Residue changes in a minibinder against Drebrin

The target is Drebrin from Euteleosteomorpha, possibly a single domain of the protein: MRAINLDTYSLSLLTAKEDILNPRSSTNWALFTYDGATNNLKLSDSGAGGVVELSEKFLIAKPQYGLCRVGSAEVGGPRIAMICWAGPNVDENRRTECASHVPAIKTFFKEAYVFISAESKEDVTEEKICAELNKVCPPTEHVRRSSRSKDKETVVSGPLAIPSLSTRGGANTWTHPGTVLLY

The starting design is a 71-residue minibinder: YWREILREMMRSEWFRLNFLNFFRELFRAVRRAKGRERERLFRRFRYRFRRMMRAFFRRVRREIIRERRRR

Structure prediction before any mutation:
Amino acid sequence: MRAINLDTYSLSLLTAKEDILNPRSSTNWALFTYDGATNNLKLSDSGAGGVVELSEKFLIAKPQYGLCRVGSAEVGGPRIAMICWAGPNVDENRRTECASHVPAIKTFFKEAYVFISAESKEDVTEEKICAELNKVCPPTEHVRRSSRSKDKETVVSGPLAIPSLSTRGGANTWTHPGTVLLY
Amino acid sequence: YWREILREMMRSEWFRLNFLNFFRELFRAVRRAKGRERERLFRRFRYRFRRMMRAFFRRVRREIIRERRRR
Repeated sequence: MRAINLDTYSLSLLTAKEDILNPRSSTNWALFTYDGATNNLKLSDSGAGGVVELSEKFLIAKPQYGLCRVGSAEVGGPRIAMICWAGPNVDENRRTECASHVPAIKTFFKEAYVFISAESKEDVTEEKICAELNKVCPPTEHVRRSSRSKDKETVVSGPLAIPSLSTRGGANTWTHPGTVLLY
Repeated sequence: YWREILREMMRSEWFRLNFLNFFRELFRAVRRAKGRERERLFRRFRYRFRRMMRAFFRRVRREIIRERRRR
């Protein structure tokens, strides 16, 4: 399996990411695709229409990555999710190869709070993305029932195994600066 | 001699591909936009272009530092 190349288009990837991280920017989603038959990831499209607009861009025969900013004033700051899309018509060998690229994706887009696997547009709704975001960055609670209950549930995205809480295999996500309960 | 590094990077395939990708996205978006959407579009792309140049010069700076260490 060949590795993903994030350098060839790195300027486009970085600047699109920075637009989405900036809450003053109207750009709130970006779509990244592989360039032809290569494993060079490039920026394909971006827009201001939110998750609904992003979900319309996913194609049934392509592996794609959708980075989006989802508004929630309750948490403060931008809440960023990455959708790792692999449409239902994607060949199984290609699906496995693209799954092997996810660690590099997580490193390049480390500001994303969650990485969600999706195979159908039903998996890409603002409601579902917010639910995943809330699991990795839970609000301060009156009654703290479990400090580590998110160890399993926030990664219901299956193949992503490691939530993007700036990553932690250790599951001690409460202490990571990007997922602070300290509010 | 930092000029040589800068010149080599501006001629690179990497530089060309990133900026071609940027302009391709811009032209696609201009074709879709109407009226006041175009003004917002140009403002958005101007901002992204400035950030692309900033990131480019950061990479040039890293390459200059790397070259000095090899001496």

All structures and binding effects described here are computed predictions, not experimental measurements.

(1) Binder Leu17, in helix 2, is changed to Asn, and Arg51, in helix 3, to Pro. Leu17 packs against target Thr8 and Tyr9, while Arg51 lies against target Thr15 and forms a salt bridge with Glu18. Compared with the starting design, the variant is predicted to bind far worse, and it cannot be placed reliably on the target. Proline probably disrupts helix 3, and asparagine is a poor substitute for a hydrophobic contact, but their effects cannot be separated. The starting design remains the current lead.

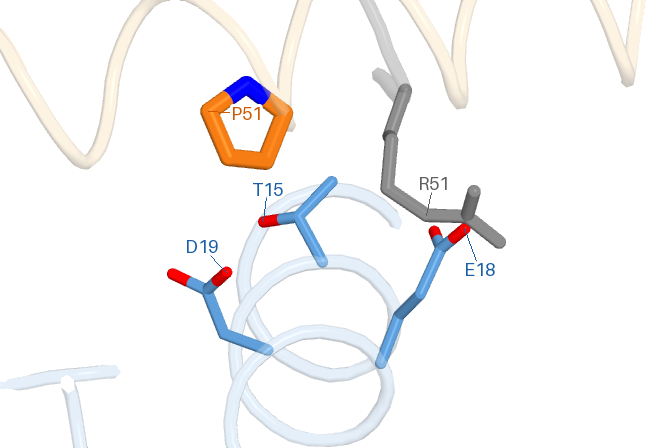
Binder Arg51 to Pro beside target Thr15, Glu18 and Asp19, with the old side chain in gray, the new one in orange and target residues in blue. These views use one predicted model apiece and draw its polar contacts as dashes; the discussion ignores those that don't recur across predictions.

(2) Binder Trp14 (helix 2) is changed to Phe, and Arg48 (helix 3) to Glu. Trp14 packs against target Asp7, Thr8 and Leu11 and hydrogen bonds to Ser10 and the Asp7 backbone. Arg48 rests on target Thr15, pairs with Asp19 and hydrogen bonds to Ser46. When introduced together, the changes are predicted to impair binding, and no dependable bound structure emerges. Phenylalanine lacks the hydrogen-bonding ring NH of tryptophan, and glutamate would bring a negative charge near target Asp19. Either could be responsible, and neither is kept.

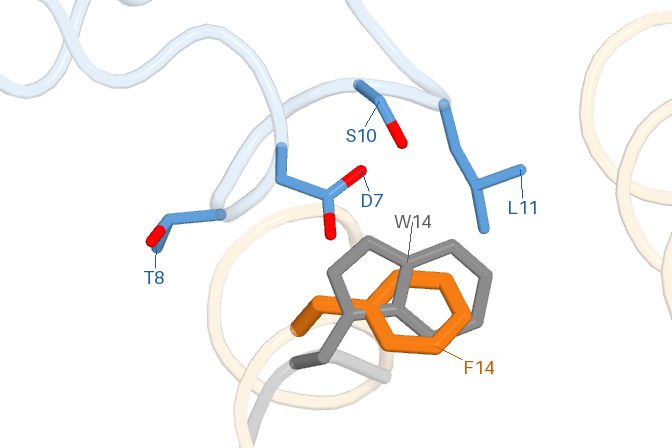
Binder Trp14 to Phe, with target Asp7, Thr8, Ser10 and Leu11.

(3) In binder helix 2, Phe19 is changed to Val and Asn21 to Tyr. Phe19 touches target Leu11. Asn21 packs against target Tyr9 and hydrogen bonds to Ser12 and the Leu43 backbone. The model output is greatly impaired binding, with the binder's position left uncertain. A bulky tyrosine probably cannot reproduce the small amide's bridge between a target helix and strand, although valine, which suits helices poorly, may contribute. The lead is unchanged.

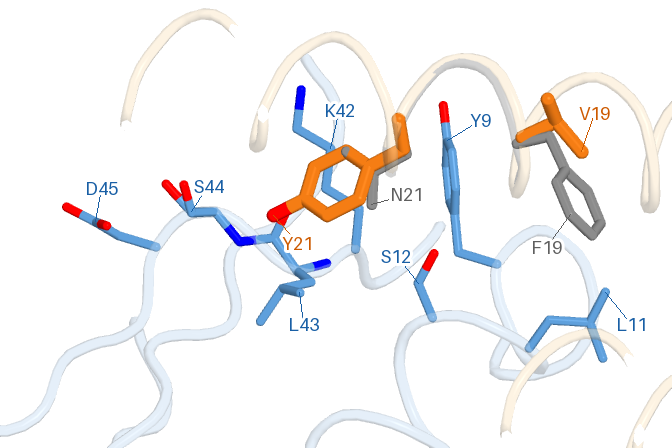
Binder Asn21 to Tyr and Phe19 to Val, laid onto the earlier pose, with target Tyr9, Leu11, Ser12 and Lys42 to Asp45.

(4) Binder Phe19, which packs against target Leu11, is changed to Met alone. Predicted binding goes up relative to the current lead. Met19 makes no lasting contact with the target, but binder Asn18 gains a hydrogen bond to target Ser12, while binder Trp14 stops packing against Asp7. The benefit may therefore be indirect, with a more flexible side chain letting helix 2 settle differently. This variant becomes the current lead.

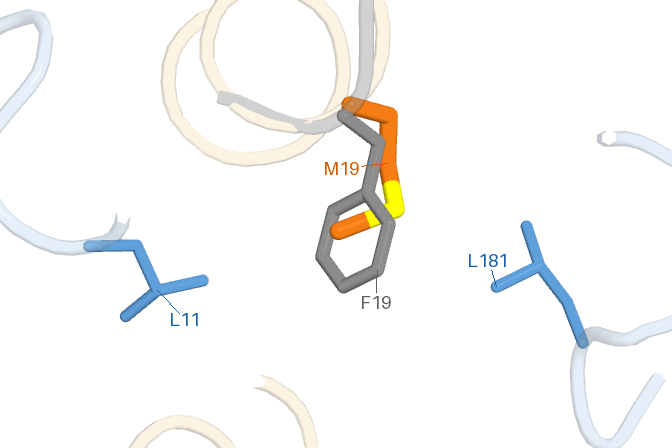
Binder Phe19 to Met, with target Leu11 and Leu181.

(5) Binder Arg59 (helix 3), which forms a salt bridge with target Asp7 and a hydrogen bond with Ser10, is changed to Ala. The modeled complex suggests that this loosens binding. The binder adopts a different pose, in which Ala59 only grazes target Lys121 and Glu122. The lost polar contacts may help to orient this particular lead, though that need not make arginine essential in other settings. The change is discarded.

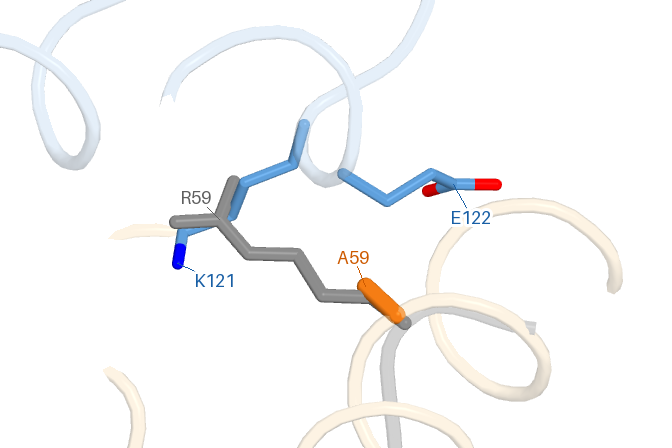
Binder Arg59 to Ala, with target Lys121 and Glu122.

(6) Binder Met52 (helix 3), which packs against Leu11 and Thr15 on the target helix, is changed to Asn. Set against the current lead, the variant is predicted to bind much more weakly, and no trustworthy pose is obtained. A short polar amide is unlikely to cover this largely nonpolar patch, and burying it would cost its hydrogen bonds to water. As the only change, it points to a need for hydrophobic packing here, and Met52 stays.

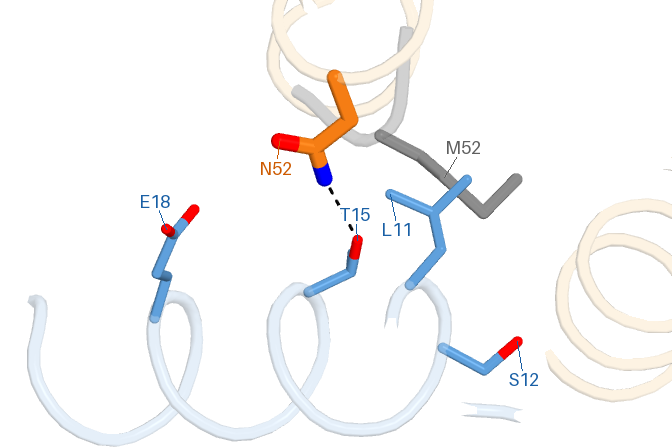
Binder Met52 to Asn, with target Leu11, Ser12, Thr15 and Glu18.

(7) Binder Glu25 (helix 2) is changed to Val, and Arg58 (helix 3) to Glu. Glu25 packs against target Leu43 but sits near the like-charged Asp45, and Arg58 only brushes target Glu18. Introduced into this binder, the pair improves predicted binding. The pose shifts, with Val25 packing against both Leu43 and Asp45 and Glu58 making no persistent contact. Binder Asn21, Arg28 and Arg32 gain contacts with target Leu43, Asp45 and the Ser46 backbone, respectively. Binder Phe56 leaves target Leu11, and Arg59 loses its salt bridge with Asp7. Relief of charge repulsion plausibly lets helix 2 sit closer to the target strand, although the valine is not tested alone. Both changes are carried forward.

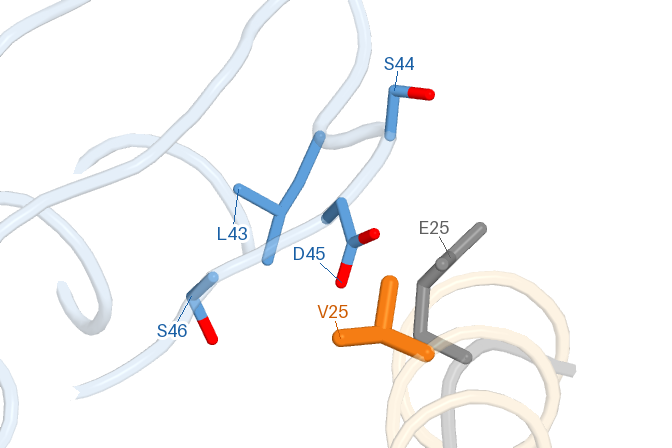
Binder Glu25 to Val, with target Leu43, Ser44, Asp45 and Ser46.

(8) Binder Leu17, which packs against target Tyr9, is changed to Arg, and Arg48, which contacts target Thr15, Asp19 and Ser46, to Met. The prediction is severely impaired binding. In a shifted pose, Arg17 still lies against Tyr9, and Met48 packs against Thr15 and Asp19 without the polar bonds of arginine. Binder Arg44 loses a hydrogen bond to target Ser26, and binder Arg51 loses its bonds to Asp19 and the Thr15 backbone. A charged residue may be a poor partner for Tyr9, but this variant alone cannot assign the cause. The current lead stands.

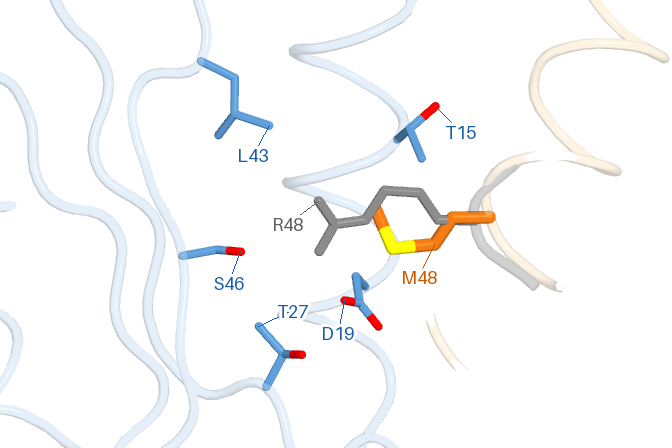
Binder Arg48 to Met, with target Thr15, Asp19, Thr27, Leu43 and Ser46.

(9) Binder Arg11, in helix 1 and without regular contact with the target, is changed to Gly. Modeled binding rises relative to the current lead. Gly11 also stays clear of the target, yet binder Phe56 returns to target Leu11 and Arg59 regains its salt bridge with Asp7, while binder Arg44 loses a hydrogen bond to Thr27. No direct contact explains the result, though glycine might let the binder's helices adjust against one another. The variant becomes the current lead.

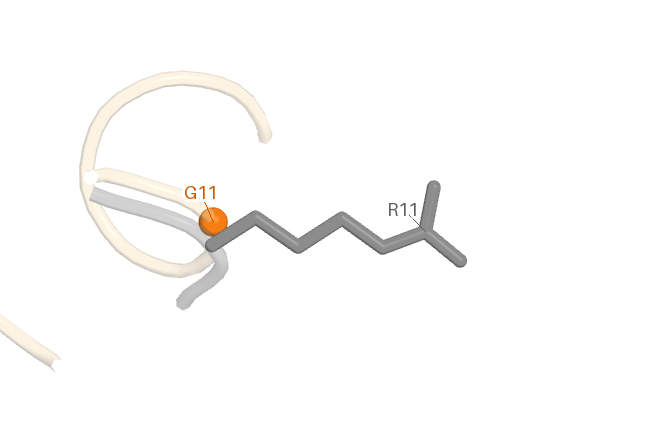
Binder Arg11 to Gly, with no target residue near enough to be drawn.

(10) Binder Met10 (helix 1) is changed to Leu, and Ala55 (helix 3) to Leu. Met10 has no stable target contact, and Ala55 only just reaches target Leu11. The modeled complex suggests that the two changes tighten binding. Leu10 remains off the interface, whereas Leu55 packs against target Leu14 and Glu18, and binder Arg54 gains a salt bridge with Glu18. The larger side chain probably fills space along the target helix, although a contribution from Leu10 cannot be excluded. Both changes are kept.

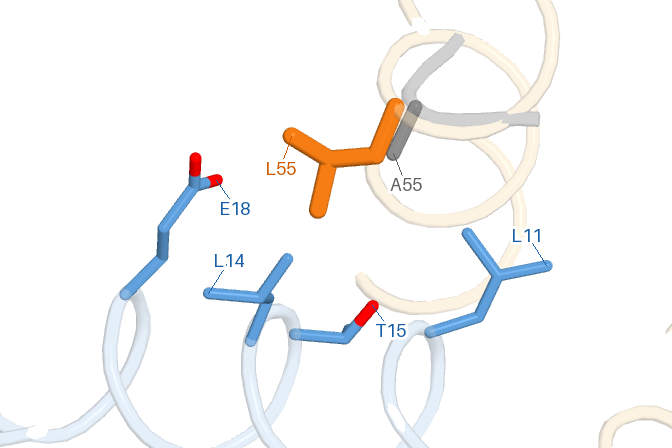
Binder Ala55 to Leu, with target Leu11, Leu14, Thr15 and Glu18.

(11) Binder Arg32 (helix 2) is changed to Asn, and Phe56 (helix 3) to Leu. Arg32 forms a salt bridge with target Asp45 but lies near the like-charged Lys57, and Phe56 packs against target Leu11. In comparison with the current lead, binding is predicted to be worse. Asn32 makes no sustained contact, Leu56 scarcely reaches Leu11, and binder Arg59 loses its hydrogen bond to target Ser10. Thinner packing over Leu11 is a plausible cause, but the changes are not separated here. Neither is retained.

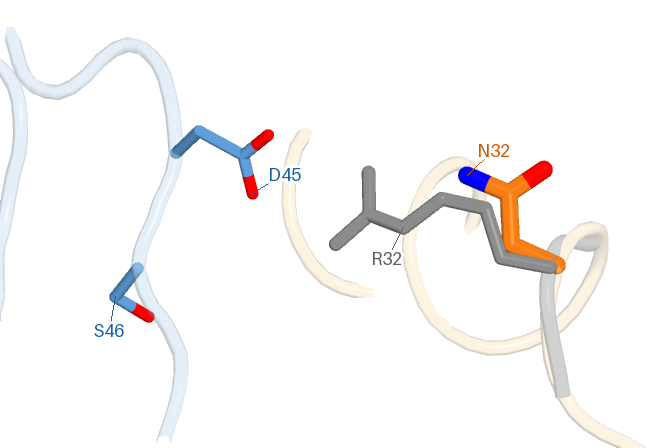
Binder Arg32 to Asn, with target Asp45 and Ser46.

(12) Binder Arg32, paired with target Asp45 and close to Lys57, is changed to Ala alone. On its introduction, predicted binding stays about the same. Ala32 makes no regular contact, so the salt bridge appears dispensable, perhaps because repulsion from Lys57 offsets it. This makes Phe56 to Leu the likelier cause of the decline in variant 11, although alanine and asparagine need not behave alike. The current lead keeps Arg32.

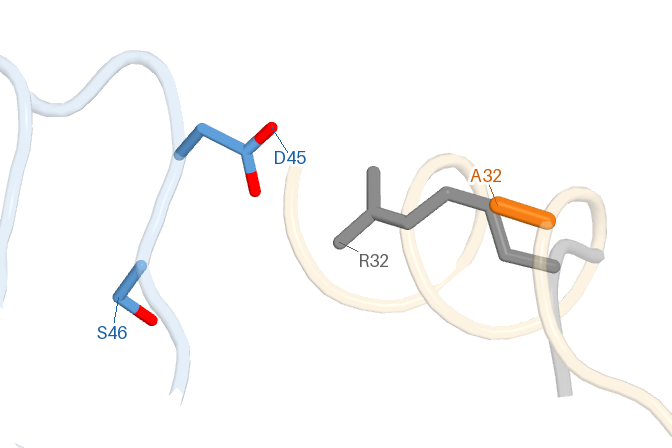
Binder Arg32 to Ala, with target Asp45 and Ser46.

(13) In binder helix 3, Arg44 is changed to Tyr and Phe56 to Met. Arg44 lightly touches the target loop at Ser26 and Thr27, and Phe56 packs against target Leu11. The model returns greatly weakened binding. Tyr44 packs against target Ser25 and Ser26 and hydrogen bonds to the target Arg24 backbone, and Met56 still touches Leu11. Binder Arg32, Arg51 and Leu55 gain contacts with target Glu53, Thr15 and Leu11, respectively. However, binder Trp14 loses its hydrogen bond to Ser10, Asn18 its packing against Leu11, and Asn21 its packing against Ser12. These losses in helix 2 may outweigh the gains, and either change could cause them. Both are discarded.

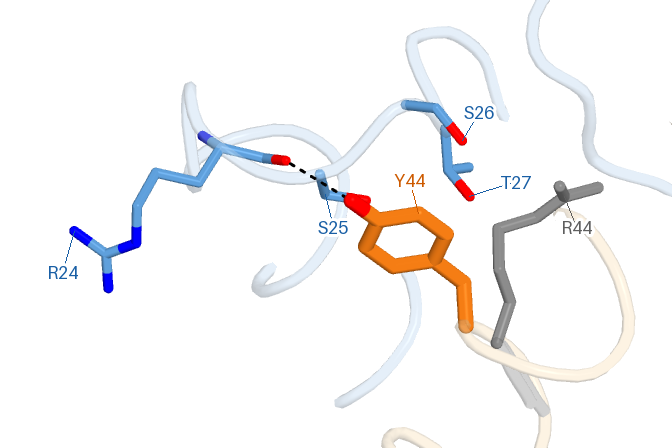
Binder Arg44 to Tyr, with target Arg24, Ser25, Ser26 and Thr27.

(14) In binder helix 2, Asn18 is changed to Ser and Val30 to Leu. Asn18 hydrogen bonds to the backbone of target Thr8, Leu11 and Ser12 and to the Ser12 side chain, and packs against Tyr9 and Leu11. Val30 is off the interface. Predicted binding falls sharply relative to the current lead. Ser18 retains only the packing against Leu11, Leu30 stays off the interface, and binder Leu17 gains contact with target Thr8. Serine is probably too short to replace an amide that both donates and accepts hydrogen bonds, though an effect of Leu30 on the fold remains possible. The lead is unchanged.

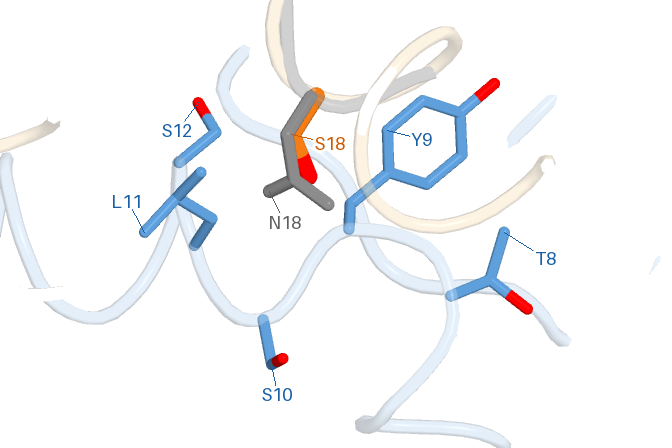
Binder Asn18 to Ser, with target Thr8, Tyr9, Ser10, Leu11 and Ser12.

(15) In binder helix 3, Arg48 is changed to Met and Arg59 to Glu. Arg48 packs against target Thr15 and bonds to Asp19 and Ser46, while Arg59 bonds to target Asp7 and Ser10. The modeled complex points to tighter binding than in the current lead. Met48 packs against target Ala16, and Glu59 has no lasting contact. Binder Arg44 now packs against target Thr27 and Gly47 and hydrogen bonds to Ser46, so it may be taking over part of the role of Arg48. The individual contributions are unresolved, but neither replaced arginine is indispensable here, despite variant 5. The result also casts suspicion on Arg17 in variant 8, although the surrounding sequence differs. Both changes enter the current lead.

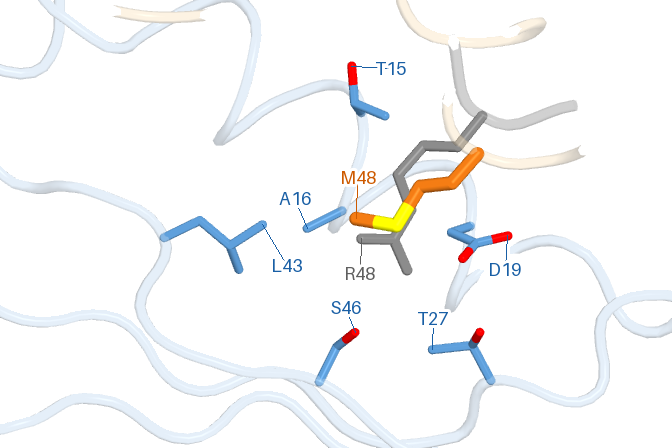
Binder Arg48 to Met, with target Thr15, Ala16, Asp19, Thr27, Leu43 and Ser46.

(16) Binder Arg3 (helix 1) is changed to Met, and Phe49 (helix 3) to His. Neither original residue has a steady hold on the target. Against the current lead, predicted binding is judged roughly equivalent. The pose shifts, but both new residues remain off the interface, which probably explains the tolerance. The changes are not adopted.

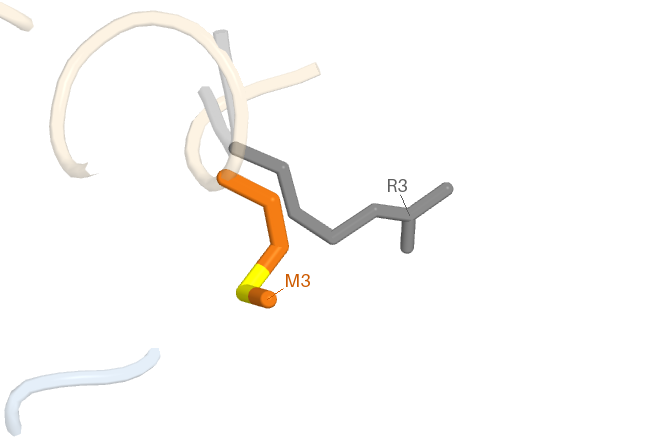
Binder Arg3 to Met, with no target residue within drawing range.

(17) In binder helix 3, Phe57 is changed to Val and Ile65 to Glu, both at positions without consistent target contact. Introducing them has little effect on predicted binding. Neither new residue engages the target, and binder Phe15 loses its packing against target Leu11, which suggests that this contact is minor. The current lead is retained.

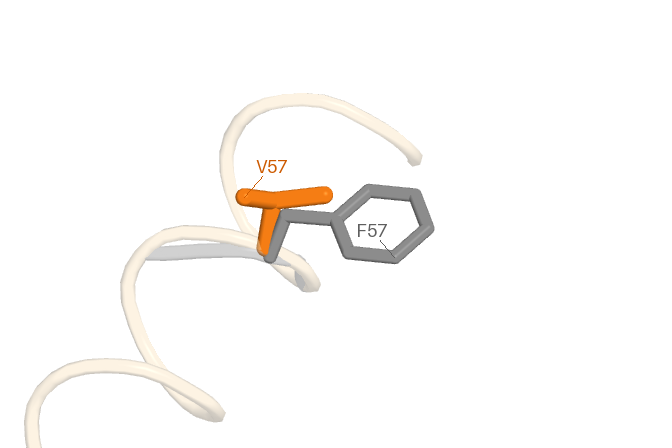
Binder Phe57 to Val, with no target residue close enough to show.

(18) Binder Arg40 (helix 3), which has no persistent target contact, is changed to Glu. The model output is essentially unaltered binding. Glu40 likewise makes no stable contact, and binder Arg24 is no longer close to the like-charged target Lys42, with no evident benefit. Charge at position 40 appears to matter little, and the change is not kept.

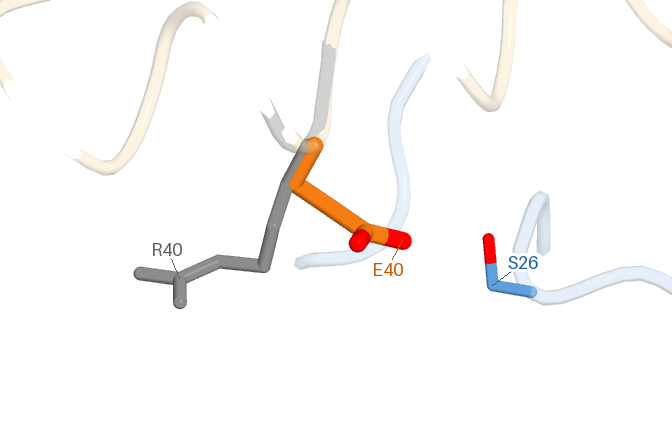
Binder Arg40 to Glu, with target Ser26.

The best design overall is variant 15, which is predicted to bind far better than the starting design and has a confidently modeled interface. It carries Met10 to Leu, Arg11 to Gly, Phe19 to Met, Glu25 to Val, Arg48 to Met, Ala55 to Leu, Arg58 to Glu and Arg59 to Glu.

Its sequence is: YWREILREMLGSEWFRLNMLNFFRVLFRAVRRAKGRERERLFRRFRYMFRRMMRLFFEEVRREIIRERRRR

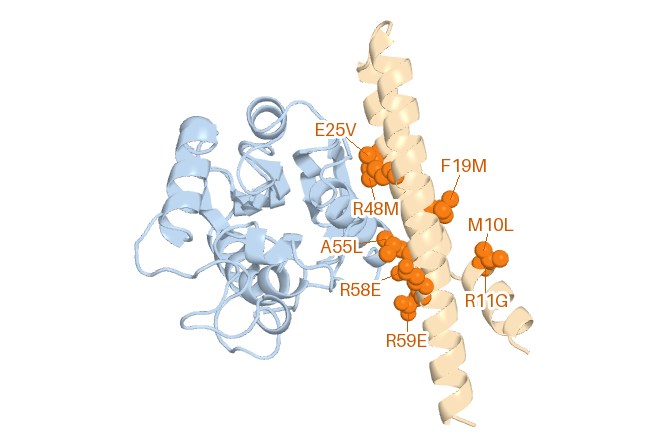
The final complex, with the target in pale blue, the binder in pale orange and side chains that differ from the start as orange spheres.

The predictions favor a binder that combines precise hydrogen bonding around target Asp7 to Ser12 with hydrophobic cover along the target helix. In binder helix 2, this means Trp14 for packing and hydrogen bonding, a hydrophobic Leu17 against target Tyr9, and the amides of Asn18 and Asn21 to engage target Ser12 and nearby backbone. A small nonpolar residue at binder position 25 suits the target strand at Leu43 to Asp45. In helix 3, binder Met52, Leu55 and the aromatic Phe56 cover target Leu11, Leu14 and Thr15, and Met48 reaches Ala16. Around this patch, binder Arg51 and Arg54 pair with target Asp19 and Glu18, and Arg44 hydrogen bonds to Thr27 and Ser46. Many of these preferences are inferred from paired changes.

The predictions argue against a short polar residue at binder position 52 and, less directly, against proline within helix 3, polar or charged residues at 17, replacement of Asn18, Asn21 or Phe56, and acidic side chains facing target Asp19 or Asp45. Salt bridges to target Asp7 and Asp45 appear optional, although removing Arg59 is tolerated only in the later design with Glu59 and Met48. Binder positions 3, 40, 49, 57 and 65 accept the substitutions tried with little predicted effect.